The target is a bacterial serine aminopeptidase S33 domain-containing protein.

Target sequence: MSDVIGKEHWTTKGDVRLFMWEKYVGSPEGKPAALFVHGSSMASQPTFDLTVPGRPHSSVMDWFAEHGFTCWSVDMEGYGRSDKKRDITCDIPNGADDLAAATDYILKTRGIQSFLVYGISSGALRAALFAQNHPDRVARLALDAFVWTGEGSPTLEQRRKKLPQFLASKRRPIDRAFVYSIFERDHPDCAEKRVVDAFADAILSLDDSMPNGTYIDMCSKLPIVDPEKITVPTIVMRGQFDGIAGFEDLMKFFDKLPNPDKQFTVMSGISHASFQQKNYMLVYHILHSWFTQPDPAYKA

Starting minibinder: MRLYELLLKAVYFAIHGKPPLSEEEMREFFELIGIPYDPDATYAEAFNAAFRYARAKGMIDLYDSALEEVARAQ

Folding the sequences together gives this model.
Amino acid sequence: MSDVIGKEHWTTKGDVRLFMWEKYVGSPEGKPAALFVHGSSMASQPTFDLTVPGRPHSSVMDWFAEHGFTCWSVDMEGYGRSDKKRDITCDIPNGADDLAAATDYILKTRGIQSFLVYGISSGALRAALFAQNHPDRVARLALDAFVWTGEGSPTLEQRRKKLPQFLASKRRPIDRAFVYSIFERDHPDCAEKRVVDAFADAILSLDDSMPNGTYIDMCSKLPIVDPEKITVPTIVMRGQFDGIAGFEDLMKFFDKLPNPDKQFTVMSGISHASFQQKNYMLVYHILHSWFTQPDPAYKA
Amino acid sequence: MRLYELLLKAVYFAIHGKPPLSEEEMREFFELIGIPYDPDATYAEAFNAAFRYARAKGMIDLYDSALEEVARAQ
Repeated sequence: MSDVIGKEHWTTKGDVRLFMWEKYVGSPEGKPAALFVHGSSMASQPTFDLTVPGRPHSSVMDWFAEHGFTCWSVDMEGYGRSDKKRDITCDIPNGADDLAAATDYILKTRGIQSFLVYGISSGALRAALFAQNHPDRVARLALDAFVWTGEGSPTLEQRRKKLPQFLASKRRPIDRAFVYSIFERDHPDCAEKRVVDAFADAILSLDDSMPNGTYIDMCSKLPIVDPEKITVPTIVMRGQFDGIAGFEDLMKFFDKLPNPDKQFTVMSGISHASFQQKNYMLVYHILHSWFTQPDPAYKA
Repeated sequence: MRLYELLLKAVYFAIHGKPPLSEEEMREFFELIGIPYDPDATYAEAFNAAFRYARAKGMIDLYDSALEEVARAQ
């Protein structure tokens, strides 16, 4: 449909090779830059660049590229096409360091200093920690399916029962049944089977296991993000049916954000994996509105 | 030490859902980590408080040791 250009990039974090994916129409020069940060159980391209026949605008990276953005995503260490060789769990702080290495490269390669950052699930935790540590690199932050303390989360309560298993190895196996469970555990009618099948195919084409670090962090090391240290404009996006991202937990986080340029939204008909749901276009429009919002003219 | 003993019990409860801490042990734990005792606190809240305390005091190694010890008790 469009002339979206995709480019592969690699950089390093010390001895760790990191894969990055770039998409734009025409030239990337002078365009606002979006950075998309994936979650615990999938690499970047399955999440943000999924093609599903008959599903218009299935790739969020294509949609934003067609709307005048230059789009970036990064495979975190231990995922997809990035290195999986170190004997570590690849925890959330490690992912924030991956984003620092990726944005160092993008600055050198494209001259882009500041990003419109979207993170989902543990990717939201990586993005929030990155914004906390590098506020000069984040123009606006979007936190989808986010967890602050995890208190009151039914899914995290059950996941904690398996913490000994996650601590016993660096990685956990994944299969199609696990991918389907992402869409079945909260509200199964939110997703189309053909989209879930395509998502599972894309995930499993790249990985048969995932690092345990984000699960260990979310089960035993929250809060990892201090809202009072996030000074950039921030939107908190919560799916109506999300069983991991507790509404009250997020409202407490939101209240503590010091920047008054902040928003909270509940996304109708969305569970946890927002871009792979029937209402994905609602998510695109909310995010686009946030990324294109002008800075407030009055500052108290 | 007493803080480590209480931490092990709190971590054990958070993982296994069994009530190993008495009300008095819970009060002692909150006092040792320097936060106000909340009689309505869940064991999950105590678990998160233990992590925040360990991080603030540079005691992450102790916290990780407690996690691993409870995990090995499987």

All structures and binding outcomes here are computed predictions, and none has been measured.

The first design makes I15V and N48R in the starting binder, which serves as the baseline. Binder Ile15 rests against target Leu163 and Pro164, while binder Asn48 hydrogen-bonds to target Glu151 and the Thr149 backbone. Does this variant bind more tightly than the baseline does?

Prediction: No, less tightly. Its position on the target is uncertain. Arginine may be too long to reproduce asparagine's hydrogen bonds, but the two mutations cannot be judged separately.

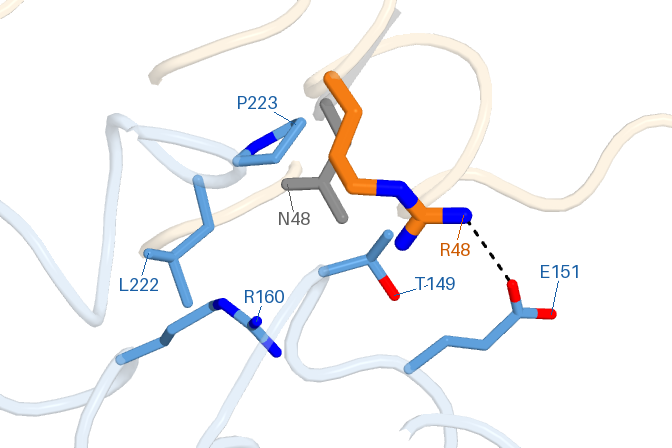
N48R near target Thr149, Glu151 and Leu222, with the old side chain gray, the new one orange and target residues blue. These views use one predicted model apiece and draw its polar contacts as dashes; the text follows the consensus of the predictions, so the two can differ.

Binder Leu67, in helix 4, lies against target Ser220. In which direction does L67Y push binding?

Prediction: Sharply downward. No reliable bound arrangement emerges. Tyrosine's large ring probably fits poorly in a space that suits leucine.

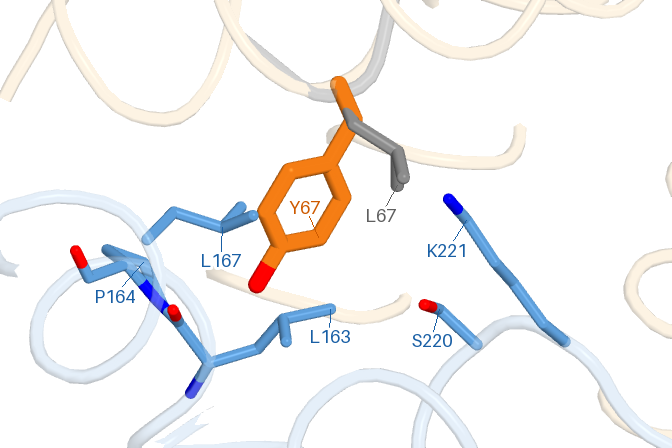
L67Y, overlaid on the baseline's pose, near target Leu163, Leu167 and Ser220.

Binder Asp40 is a loop residue with no lasting target contact. In helix 3, Asn48 bonds to target Thr149 and Glu151, and Phe51 leans on target Lys221 and Leu222. Is binding worse or better with D40K, N48V and F51Y?

Prediction: Worse. The new contacts are unresolved. Valine's side chain cannot hydrogen-bond, a plausible cost, though either other mutation could contribute.

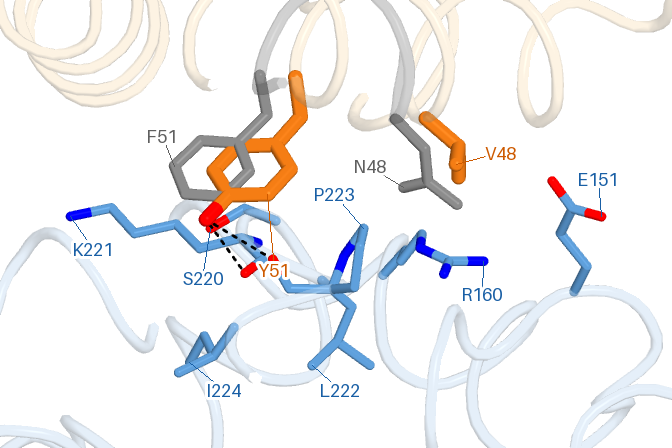
F51Y and N48V near target Glu151, Lys221 and Leu222.

R52G removes a binder side chain that meets target Pro223, and L67I reshapes the one beside target Ser220. Does this design bind more tightly than the baseline?

Prediction: No, less tightly. The binder cannot be placed reliably. Glycine may loosen helix 3, and isoleucine's branching near the backbone may suit helix 4 less well.

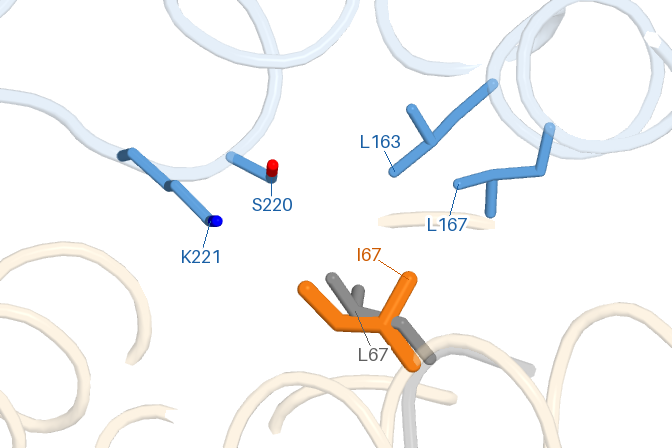
L67I near target Leu163, Ser220 and Lys221.

Binder Ala14, in helix 1, only grazes target Arg160, while binder Leu67 sits against target Ser220. In which direction do A14P and L67M push binding?

Prediction: Steeply downward. The binding geometry is uncertain. Proline lacks the backbone hydrogen that a helix uses for bonding and may distort helix 1, although the flexible methionine could share the blame.

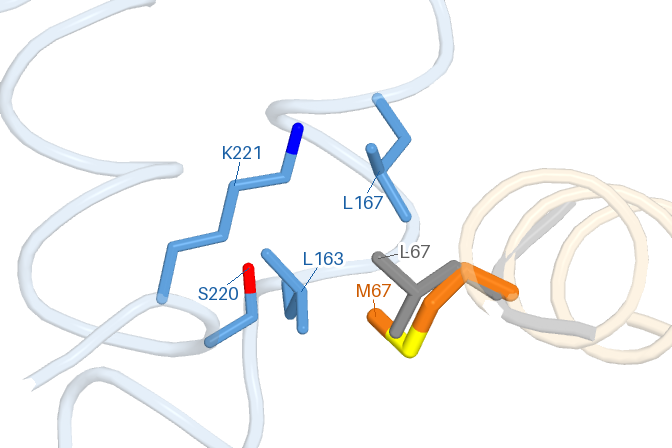
L67M, overlaid on the baseline's pose, near target Leu167, Ser220 and Lys221.

Binder Tyr63, in helix 4, hydrogen-bonds to the backbone of target Ser220. Is binding worse or better with Y63N?

Prediction: Much worse. No dependable placement is found. Asparagine can also hydrogen-bond, but it is probably too short to span the distance that tyrosine covers.

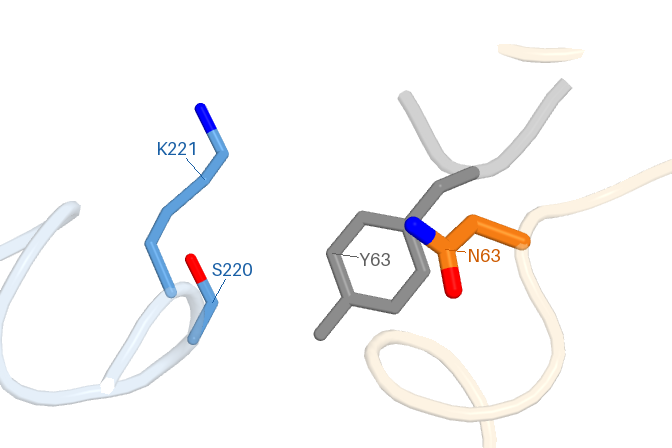
Y63N near target Ser220 and Lys221.

F47M and F51V remove two aromatic rings from the binder's helix 3. Phe47 contacts target Leu163 and Ser220, and Phe51 contacts target Lys221 and Leu222. Does this design bind more tightly than the baseline?

Prediction: No, less tightly. Its contacts cannot be assigned with confidence. Small valine may leave a gap at position 51, but its effect is entangled with methionine's.

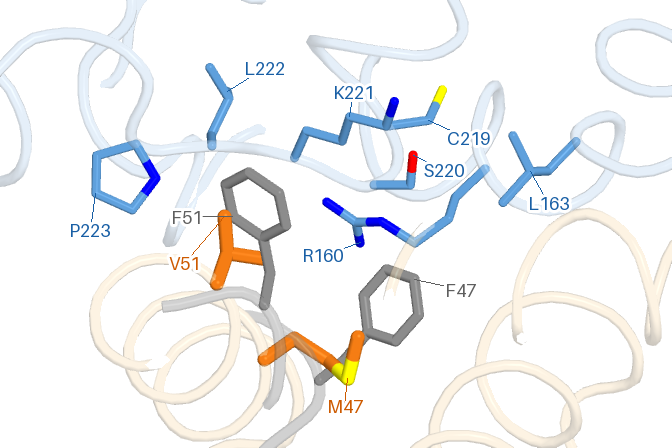
F51V and F47M near target Leu163, Ser220, Lys221 and Leu222.

Binder Tyr63 and Leu67 both engage target Ser220, one by a hydrogen bond and the other by packing. In which direction do Y63S and L67Q push binding?

Prediction: Far downward. The complex is poorly defined. Serine, like asparagine before it, probably cannot reach the target backbone, and glutamine puts a polar group where a nonpolar one fitted.

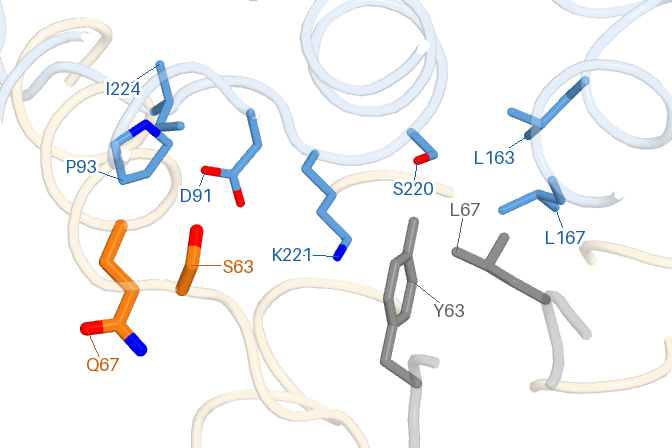
Y63S and L67Q, overlaid on the baseline's pose, near target Leu163, Ser220 and Lys221.

Binder Ala71, in helix 4, nestles against Pro164 and Leu167 on a target helix. Is binding worse or better with A71Y?

Prediction: Far worse. There is no trustworthy bound position. The helices probably approach closely here, leaving room for a methyl group but not a ring.

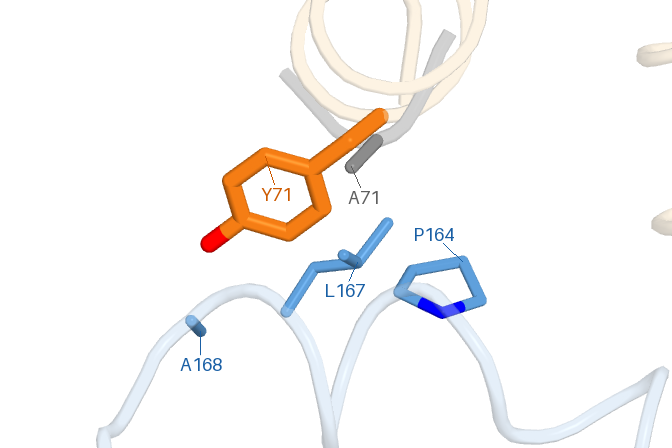
A71Y near target Pro164, Leu167 and Ala168.

F47L alone replaces the binder ring lying against target Leu163 and Ser220 with a smaller nonpolar side chain. Does this design bind more tightly than the baseline?

Prediction: Yes, more tightly, and it becomes the baseline. Leu47 only brushes target Arg160, Cys219 and Ser220, so its contacts do not explain the gain. Perhaps less bulk lets neighbouring residues settle better.

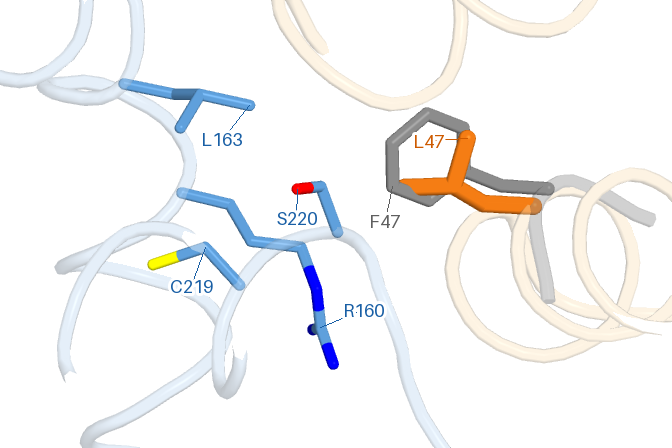
F47L near target Arg160, Leu163, Cys219 and Ser220.

In helix 3, binder Ala44 lightly touches target Glu151 and Arg160, while binder Glu45 presses against Glu151, bringing two negative charges together. In which direction do A44L and E45Q push binding?

Prediction: Downward, so the baseline keeps only F47L. Leu44 skims target Gly150, Glu157, Arg160 and Cys219, and Gln45 stays against Glu151. Removing a charge repulsion would ordinarily help, and these contacts leave the loss unexplained.

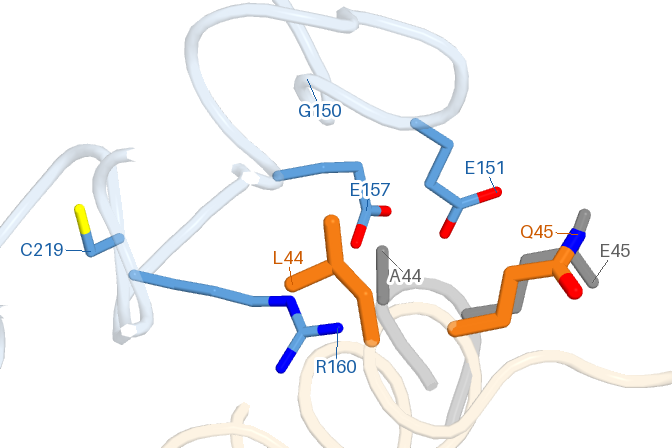
A44L and E45Q near target Gly150, Glu151 and Arg160.

Along helix 3, binder Asn48 hydrogen-bonds to target Thr149 and Glu151, Phe51 meets target Lys221 and Leu222, and Arg55 bonds to the target's Pro223 backbone. Is binding worse or better with N48S, F51Y and R55Y?

Prediction: Much worse. Where the binder sits is unclear. Losing hydrogen bonds at both 48 and 55 is a plausible cause, though no single mutation is isolated.

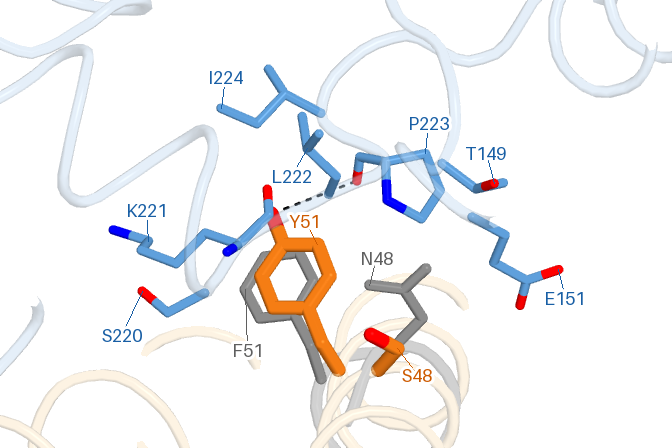
F51Y and N48S near target Thr149, Glu151, Lys221 and Leu222.

A44L and E45Q are now combined with F51W. In the baseline, Ala44 grazes target Glu151 and Arg160, Glu45 abuts the like-charged Glu151, and Phe51 rests on target Lys221 and Leu222. Does this design bind more tightly than the baseline?

Prediction: Yes, far more tightly, and all three mutations join F47L in the baseline. Trp51 lies along target Lys221, Leu222 and Pro223, with modelled hydrogen bonds to the Lys221 and Pro223 backbone. Leu44 now sits firmly against Glu151 and Arg160, and Gln45 hydrogen-bonds to Glu151. Elsewhere, binder Arg55 gains a bond to the target's Ile224 backbone, while Asn48 loses its bond to Glu151.

The same design without F51W fell behind, so tryptophan makes the difference in this setting. Its broad ring and NH donor probably suit the exposed loop backbone. Whether it needs the other two mutations is untested.

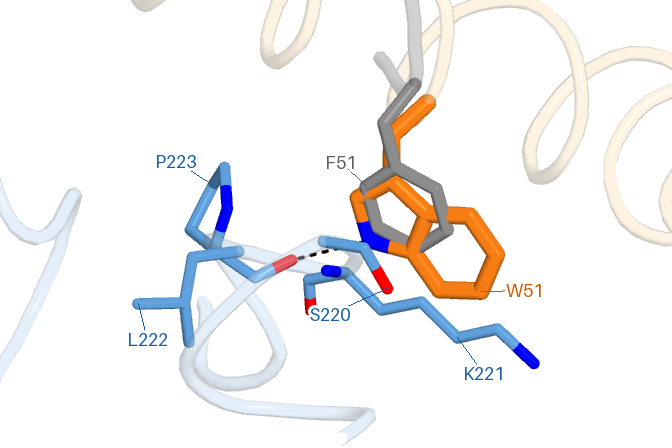
F51W near target Ser220, Lys221, Leu222 and Pro223.

In helix 1, binder Ala14 just reaches target Arg160, and Ile15 contacts target Leu163 and Pro164. In which direction do A14L and I15V push binding?

Prediction: Upward, and both enter the baseline. Leu14 lightly contacts target Arg160 and Lys161, while Val15 keeps isoleucine's partners and adds Lys161. Redistributing bulk may seat helix 1 better against the target helix, but neither mutation can be credited alone.

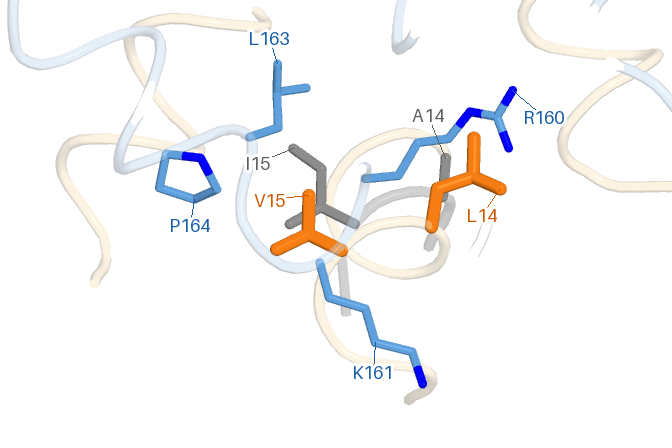
I15V and A14L near target Arg160, Lys161, Leu163 and Pro164.

Binder Leu47 brushes target Cys219 and Ser220, while Asn48 bonds to the target's Thr149 backbone and rests against its Leu222. Is binding worse or better with L47N and N48F?

Prediction: Far worse, and the baseline stands. No clear bound geometry emerges. Phenylalanine cannot supply asparagine's side-chain hydrogen bond, and a polar residue at 47 may be costly to bury. Either could be responsible.

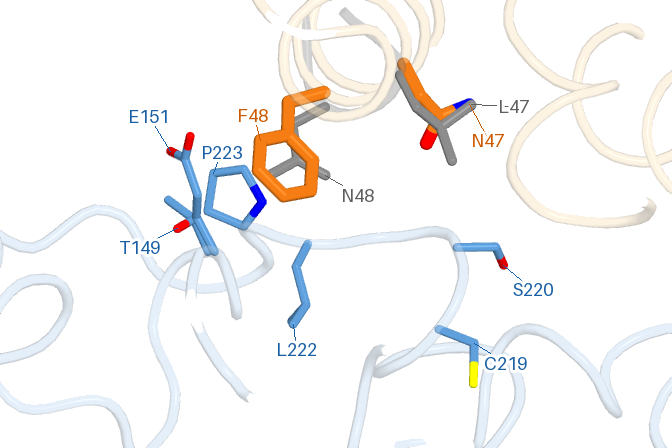
N48F and L47N near target Thr149, Cys219, Ser220 and Leu222.

The best design overall carries A14L, I15V, A44L, E45Q, F47L and F51W. It is predicted to bind far better than the starting binder, with a confidently modelled interface.

Final sequence: MRLYELLLKAVYFLVHGKPPLSEEEMREFFELIGIPYDPDATYLQALNAAWRYARAKGMIDLYDSALEEVARAQ

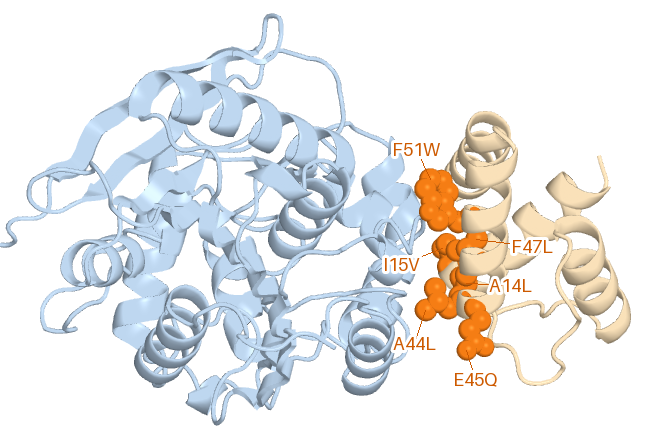
The whole final complex, with the target pale blue, the binder pale orange and side chains that differ from the start as orange spheres.

What does this target want from a binder? The predictions favor hydrogen bonds to the backbone of its loops, surrounded by close packing. Binder Trp51 is the clearest case, covering target Lys221 to Pro223 with a ring that can also donate a bond. Binder Tyr63 supplies the reach to target Ser220, Asn48 a compact amide for Thr149, and Arg55 a long donor for Pro223. Every design replacing Asn48 fares worse, though always with other mutations present. Binder Arg52 adds packing against target Pro223, and Asp64, never varied, forms a salt bridge with target Lys221.

Around these bonds, the predictions favor modest nonpolar side chains on the binder: leucine at 47 and 67, alanine at 71, and Leu14 paired with Val15. Leu44 and neutral Gln45 suit the patch around target Glu151 when Trp51 accompanies them. The predictions argue against tyrosine's bulk at 67 or 71, short side chains at 63 and, less certainly, proline or glycine within the contacting helices.